The binder covers a patch formed by two helices and an adjoining strand on its target, an SDR family NAD(P)-dependent oxidoreductase from Pseudomonadota. Acidic side chains surround a largely nonpolar centre. The binder, a 66-residue miniprotein, lays its first helix across this patch, with further contacts from its loops and its second and third helices.

Target sequence: MNNIYESRDVFVSGGSRGLGSNLVKQLLARGVNRLYVTARRLRSLDELVELGEGKVIPLCMELTDIESIKAAVYEAKSASIVINNAGDLHFGNVLTMQMEEIKHDMMVNHFGTLQVIRAFYPYIKHLNSPRIVNVLSIVSLASKAGIGGYATSKAAAFSATQAIRGTLSKEGVKVHAAFPGGMDTDMLAPVTSEDKDDPAVIAEEILDQVANDVLDIYPGHGKGVGALWKTDPRQLERQFTGA

Starting binder sequence: MPKPLTPKQRREAVVHNFRGIYYHYADGEMPKEDFERLKQQLIDTFGEDFKRAYEADPELRALVDG

Computed backbone of the complex, before any changes:
């Protein structure tokens, strides 16, 4: 398969740890020309900047701040591959948790992602072989109690991904969605499940499947979830919620 | 443990971030009040790295002061 990443300018949101940092490392190994990486706290990117030897450009971006998004995207406008990985998660019962936490997850995971894509749109549609990759979640497909606000935001982002793909396919932009399960990362540190995936393996699988033109990607434990969702979405819901 | 960034790497990081807000503003896409707010947020975020870069880099001074 062709190395679609070689000599490309690439944008990765939320690159400081977990899946994001592993995506950046994989992209560097695949010979990107320039790699724009965002974080809320720029010093969290120091290791990647050092590793990149001039290829990694750290940008401060807040997904809840539209002008911050536009400024970061303006600097990164040469990126022909845009990977939306940044996210946030609040635990809680959707019937009793603070509404502001539910709104925050929606603002970051859905609206923030959409605003990044909207900011890239005037630039990316004119680039050669452009790609957008939205890192969603298996909970885009079926919710889990205890993270229902997060799951709601990821379901909304999946629906938006489909709409964006419909429009952008007519303009030569491929739009991918990835549905990883739980990973051994700081975001899921309170989760003690044995089913956590290795984010280095998940990053590799996502980038390989993007290169193979797979539009909806179910990496690692997401494979089983994706398969069940396609055949028995009610059973998947029962497994995730206990209902 | 990761190695500390060199002074050059830190200056480049500062300059890239200020270019983003300046040119977005200069193209007429950002209100002046948001430009000043984001500028101050970046100054605060970079702290001493900003001060050193500002003293060393005429481009950064132009992006900040212009």
């Amino acid at each position: 398969m062709n190395n679609i990443y070689e000599s490309r300018d690439v944008f990765v949101s939320g690159g400081s740890r977990g899946l994001g940092s592993n995506l950046v490392k994989q992209l560097l190994a695949r010979g990107v020309n320039r790699l724009y990486v965002t974080a809320r706290r720029l010093r969290s990117l120091d290791e990647l900047v050092e590793l990149g030897e001039g290829k990694v450009i750290p940008l401060c971006m807040e997904l809840t701040d539209i002008e911050s998004i536009k400024a970061a995207v303006y600097e990164a406008k040469s990126a022909s591959i845009v990977i939306n990985n940044a996210g946030d998660l609040h635990f809680g019962n959707v019937l009793t948790m603070q509404m502001e936490e539910i709104k925050h997850d929606m603002m970051v995971n859905h609206f923030g992602t959409l605003q990044v894509i909207r900011a890239f749109y005037p630039y990316i549609k004119h680039l050669n072989s452009p790609r957008i990759v939205n890192v969603l979640s298996i909970v885009s497909l079926a919710s889990k109690a205890g993270i229902g606000g997060y799951a709601t935001s990821k379901a909304a982002a999946f629906s938006a991904t489909q709409a964006i793909r419909g429009t952008l396919s007519k303009e030569g932009v491929k739009v991918h969605a990835a549905f990883p399960g739980g990973m051994d990362t700081d975001m899921l540190a309170p989760v003690t499940s044995e089913d956590k995936d290795d984010p280095a393996v998940i990053a590799e699988e996502i980038l390989d499947q993007v290169a193979n033109d797979v539009l909806d990607i179910y990496p690692g434990h997401g494979k089983g979830v994706g398969a069940l969702w396609k055949t028995d979405p009610r059973q998947l819901e029962r497994q995730f919620t206990g209902a | 443990m990761p190695k500390p960034l060199t002074p050059k790497q830190r200056r480049e990081a500062v300059v890239h971030n200020f270019r983003g807000i300046y040119y977005h503003y200069a193209d007429g896409e950002m209100p002046k009040e948001d430009f000043e707010r984001l500028k101050q947020q970046l100054i605060d975020t970079f702290g001493e790295d900003f001060k050193r870069a500002y003293e060393a880099d005429p481009e950064l001074r132009a992006l900040v002061d212009g």

All structures and binding changes here are computed predictions, not measurements. Each candidate makes one replacement in the best design so far, initially the starting binder.

For the G20M variant, binding is predicted to be far worse. Gly20, in the binder's first helix, only grazes target Ala71, Tyr74 and Glu75. Methionine probably needs more room than this close approach allows, and the model finds no reliable binding arrangement.

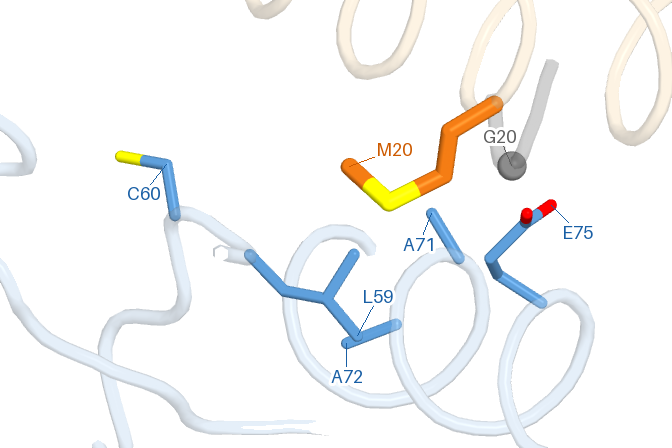
G20M near target Ala71, Ala72 and Glu75, with the old residue gray, the new one orange and target residues blue. Only one of the repeated predictions is pictured each time, with dashes for its possible hydrogen bonds; the discussion ignores those that don't recur across predictions.

Against the starting design, D34R is computed to be much worse. Binder Asp34, in the second helix, rests against target Glu67 despite their like charges. Arginine offers a complementary charge, yet the complex becomes uncertain, a result the original contacts do not explain.

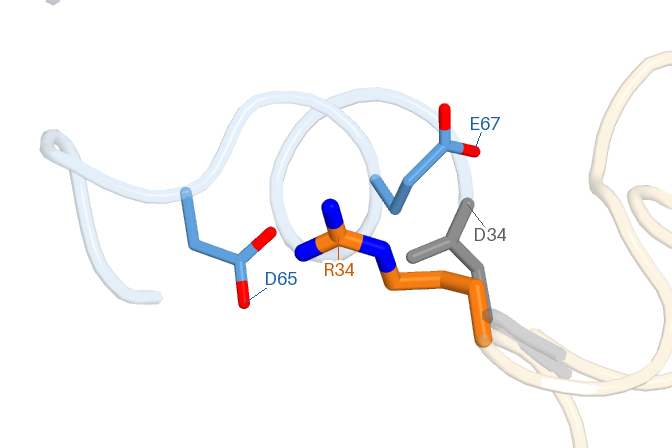
D34R beside target Asp65 and Glu67.

The P2D mutant is expected to bind about as well as the starting design. Binder Pro2, in the opening loop, touches target Glu47, whereas aspartate finds no lasting partner. Binder Leu42 also loses its contact with target Cys60, and binder Asp49 its salt bridge to target Arg43. These contacts seem dispensable, but with no gain, proline stays.

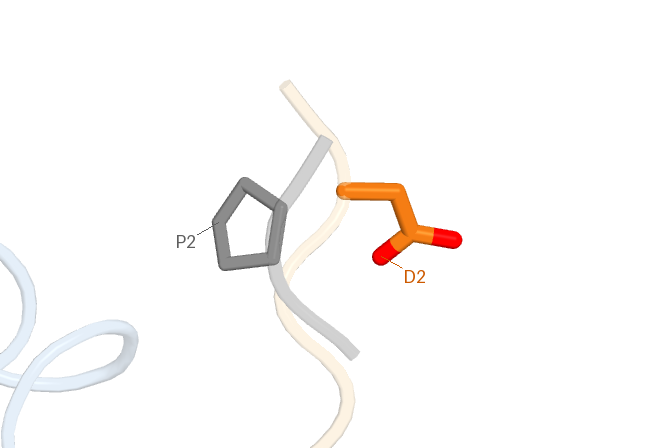
P2D, with the old binder superimposed on the new pose and no target residue close enough to show.

In the model, N17T appears to compromise binding severely. Asn17, in the binder's first helix, hydrogen-bonds to the target strand's backbone at Pro58 and Cys60 and lies against its Leu59. The shorter, branched threonine probably cannot reproduce those bonds, and the candidate has no dependable placement.

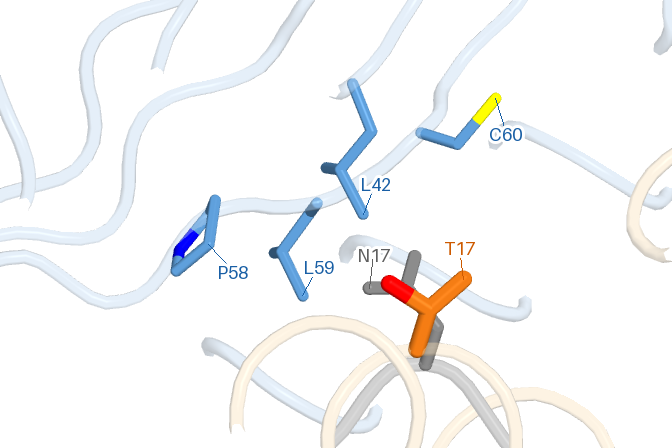
N17T beside target Pro58, Leu59 and Cys60.

For L38F, the model expects binding to fall sharply. Leu38, in the binder's second helix, fits against target Glu67 and Ser68. With phenylalanine the docking is uncertain, perhaps because a rigid ring cannot fit the same space.

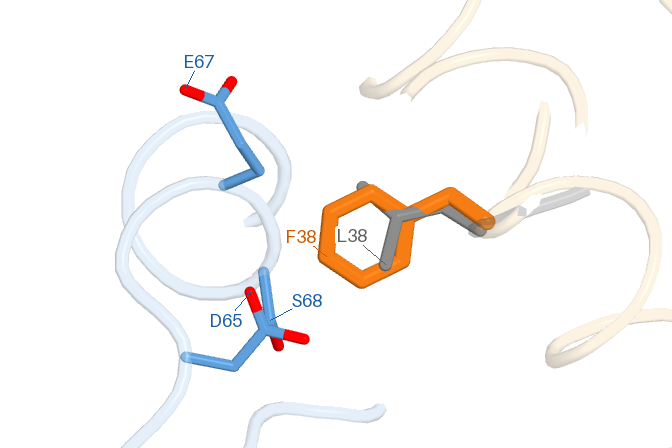
L38F near target Asp65, Glu67 and Ser68.

For the L5Y variant, the predicted interface is weaker. From the binder's opening loop, Leu5 nestles against target Asp46, Val49 and Glu50. Tyrosine yields no well-defined complex, which suggests that this spot suits a compact aliphatic group better than a long, polar-tipped ring.

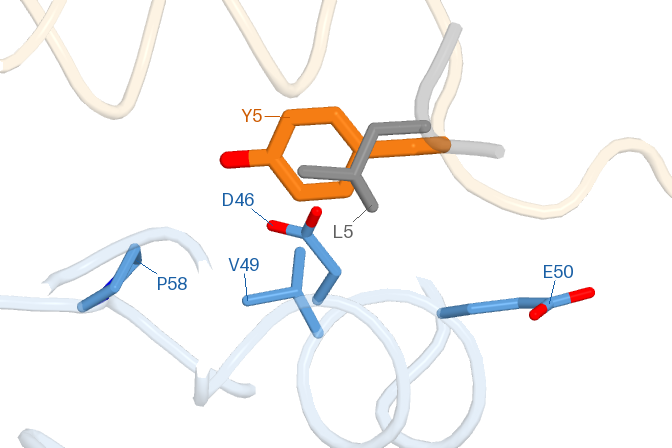
L5Y near target Asp46, Val49 and Glu50.

Compared with the starting design, T45D is predicted to bind better, and it is carried forward. Neither threonine nor aspartate at this second-helix position holds a steady contact with the target, so direct contacts do not explain the gain. One possibility is longer-range attraction to target Arg41 and Arg43.

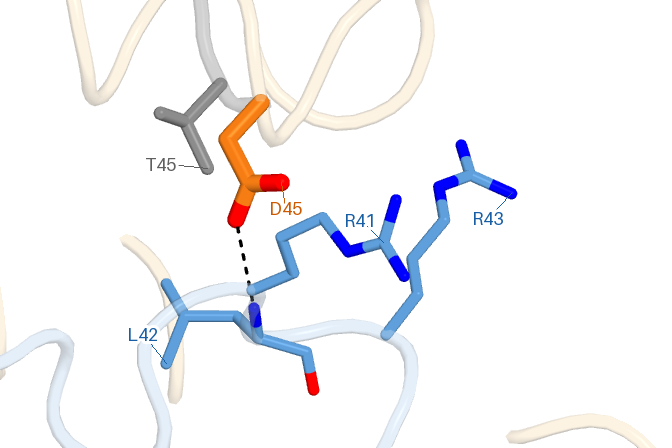
T45D with target Arg41, Leu42 and Arg43.

The G20S mutant is expected to bind far less avidly than the best design so far. Where glycine only brushed the surface, serine hydrogen-bonds to the backbone of target Ala71 and Ala72 and presses against target Glu75. That glutamate, however, loses its packing with binder His16 and its salt bridge with binder Arg19. Even a small side chain here seems to disturb more than it adds.

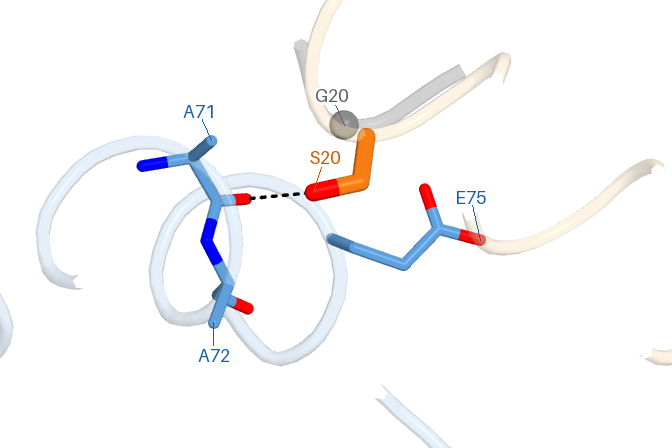
G20S beside target Ala71, Ala72 and Glu75.

As modelled, H24E appears to weaken binding greatly. His24, in the binder's first helix, hydrogen-bonds to target Glu67 and leans on target Lys70 and Ala71. Glutamate leaves the arrangement unresolved, plausibly because it brings a negative charge toward Glu67.

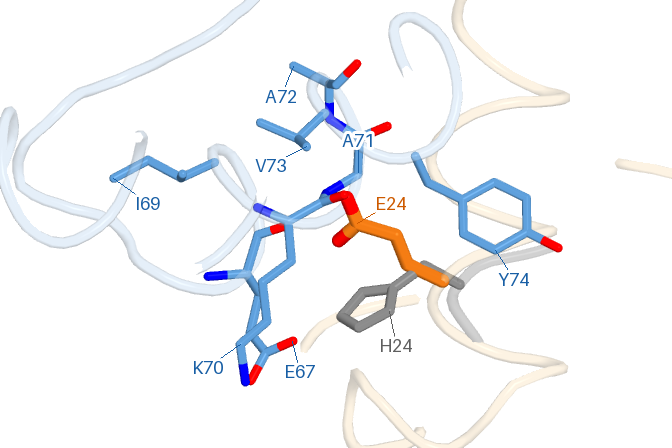
H24E superimposed on the earlier pose, near target Glu67, Lys70, Ala71 and Tyr74.

For D45K, the model expects a steep drop in binding. Binder Asp45 has no persistent partner, yet with lysine the binder cannot be placed reliably. Repulsion from target Arg40, Arg41 and Arg43 would fit the order at this position: negative ahead of neutral, and neutral ahead of positive.

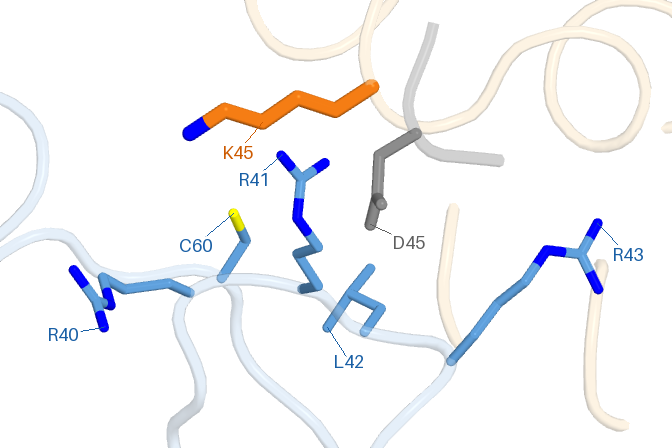
D45K with target Arg40, Arg41 and Arg43.

For the H24A variant, predicted binding improves, and the replacement is kept alongside T45D. Alanine gives up histidine's hydrogen bond to target Glu67 and its packing against target Lys70 and Ala71, touching target Tyr74 instead. Binder Asp27 gains packing against that tyrosine, and binder Glu29 gains a backbone hydrogen bond with target Lys70. The small side chain may let this end of the helix settle more snugly.

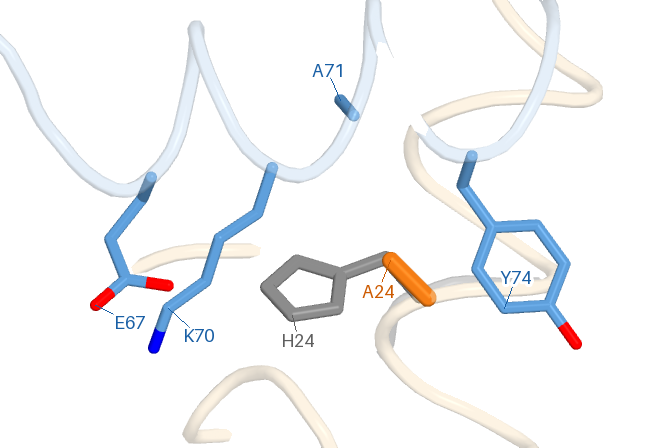
H24A among target Glu67, Lys70, Ala71 and Tyr74.

Against the best design so far, E48D is computed to be roughly equivalent and is not adopted. Neither side chain at this position in the binder's third helix engages the target steadily, and the charge is unchanged, so the interface probably feels little difference.

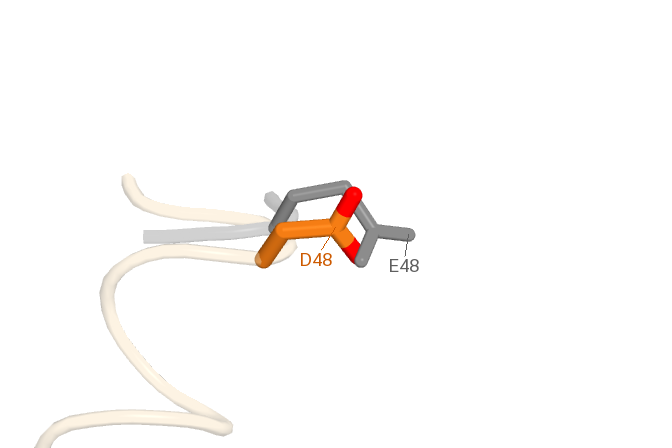
E48D, with no target residue near enough to show.

The G20V mutant is predicted to bind much less tightly than the best design so far. Glycine's glancing contact with target Ala71, Tyr74 and Glu75 gives way to an uncertain complex. Together with methionine and serine, valine suggests that the obstacle is having a side chain at all, whether polar or nonpolar.

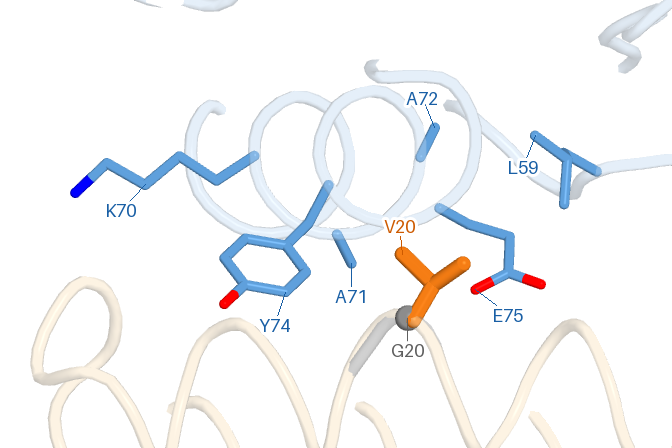
G20V superimposed on the earlier pose, near target Ala71, Tyr74 and Glu75.

Tried again with Ala24 and Asp45 in the binder, N17T appears to impair modelled binding severely. Asparagine still bonds to the backbone of target Pro58 and Cys60, and threonine again produces no trustworthy complex. The gains elsewhere apparently cannot substitute for this anchor.

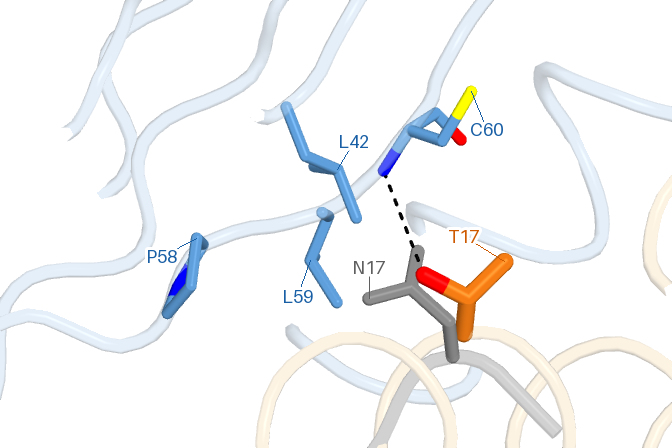
N17T near target Leu42, Pro58, Leu59 and Cys60.

For A24L, the model expects binding to fall a long way. Binder Ala24 sits against target Tyr74, while leucine leaves the docking in doubt. Alanine now outperforms histidine, glutamate and leucine, which points to small size, more than hydrophobicity, as the useful property.

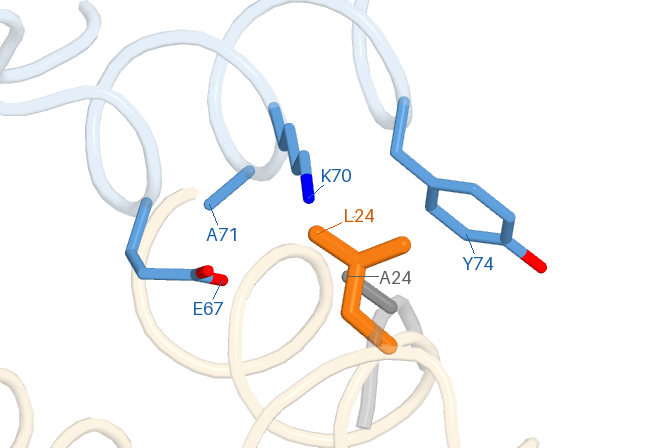
A24L among target Glu67, Lys70, Ala71 and Tyr74.

For the E29H variant, predicted binding is about unchanged, so glutamate remains. Histidine in this binder loop preserves the backbone hydrogen bond with target Lys70 and adds a contact with target Tyr74. The bond seems to tolerate either side chain, and the extra contact brings no evident benefit.

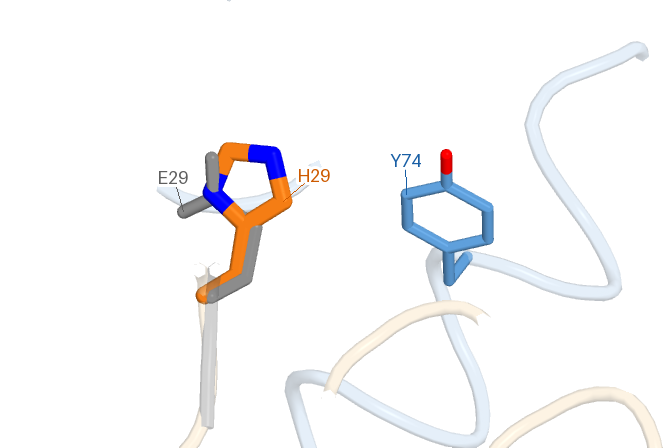
E29H beside target Tyr74.

Compared with the best design so far, Q9Y is predicted to bind better, and it is retained. Gln9, early in the binder's first helix, scarcely reaches target Val49 and Glu50. Tyrosine lies against both and extends to Glu53 and Gly54 in the following target loop, while binder Thr6 gains backbone and side-chain hydrogen bonding with target Glu50. The broad ring probably covers unused surface and steadies the neighbouring binder loop.

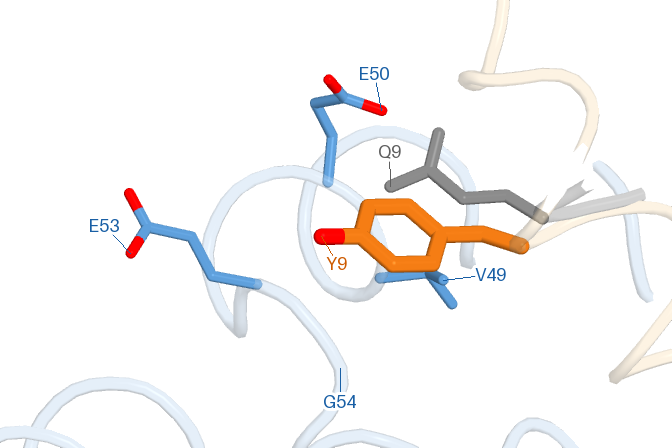
Q9Y with target Val49, Glu50, Glu53 and Gly54.

The L38K mutant is expected to bind far less avidly than the best design so far. Leucine's packing against target Glu67 and Ser68 gives way to an unreliable placement, despite the acidic residues near the lysine. Since phenylalanine also fares badly, leucine's shape probably matters more than added charge or bulk.

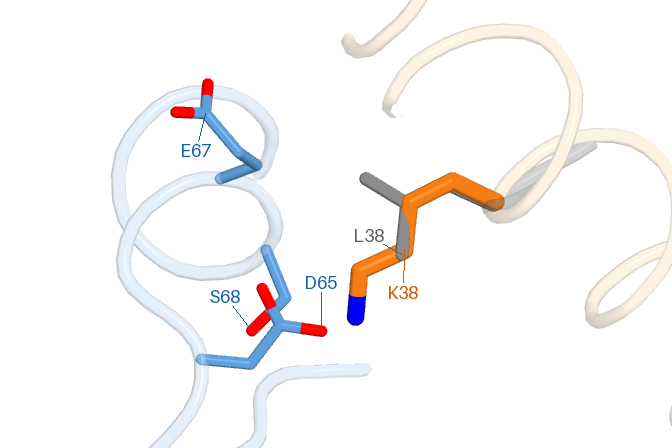
L38K superimposed on the earlier pose, near target Asp65, Glu67 and Ser68.

The best design overall combines Q9Y, H24A and T45D, and is predicted to bind far better than the starting binder, with a confidently modelled interface.

Final binder sequence: MPKPLTPKYRREAVVHNFRGIYYAYADGEMPKEDFERLKQQLIDDFGEDFKRAYEADPELRALVDG

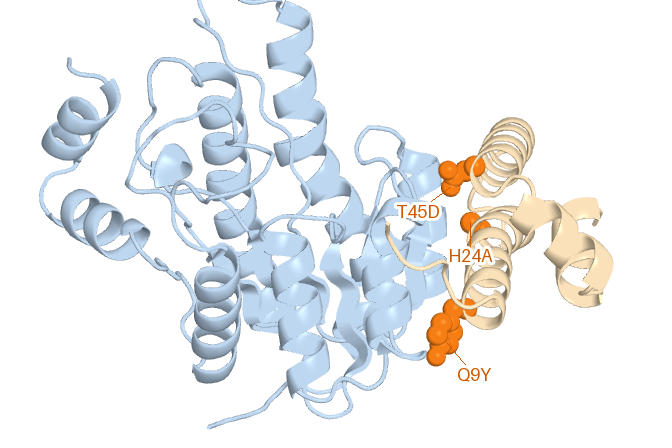
The final complex, with the target pale blue, the binder pale orange and the Q9Y, H24A and T45D side chains as orange spheres.

The predictions favor a binder whose first helix lies close to the target, with glycine at position 20, alanine at 24, and asparagine at 17 to bond to the strand's backbone. They favor a broad tyrosine ring at binder position 9, leucines at 5 and 38, and a negative charge at 45, possibly because of the target's nearby arginines. Binder Arg10, Arg19, Arg37 and Asp49 form modelled salt bridges with target Asp46, Glu75, Asp65 and Arg43, respectively, while binder Ala13, His16, Ile21 and Tyr23 add packing, although none of these positions is itself varied.

The changes to avoid, by the same predictions, are a side chain at binder position 20, bulk at 24, threonine at 17, aromatic rings at 5 or 38, and positive charge at 34, 38 or 45. On this surface, an extra hydrogen bond or an apparently complementary charge seems to be no substitute for a close fit.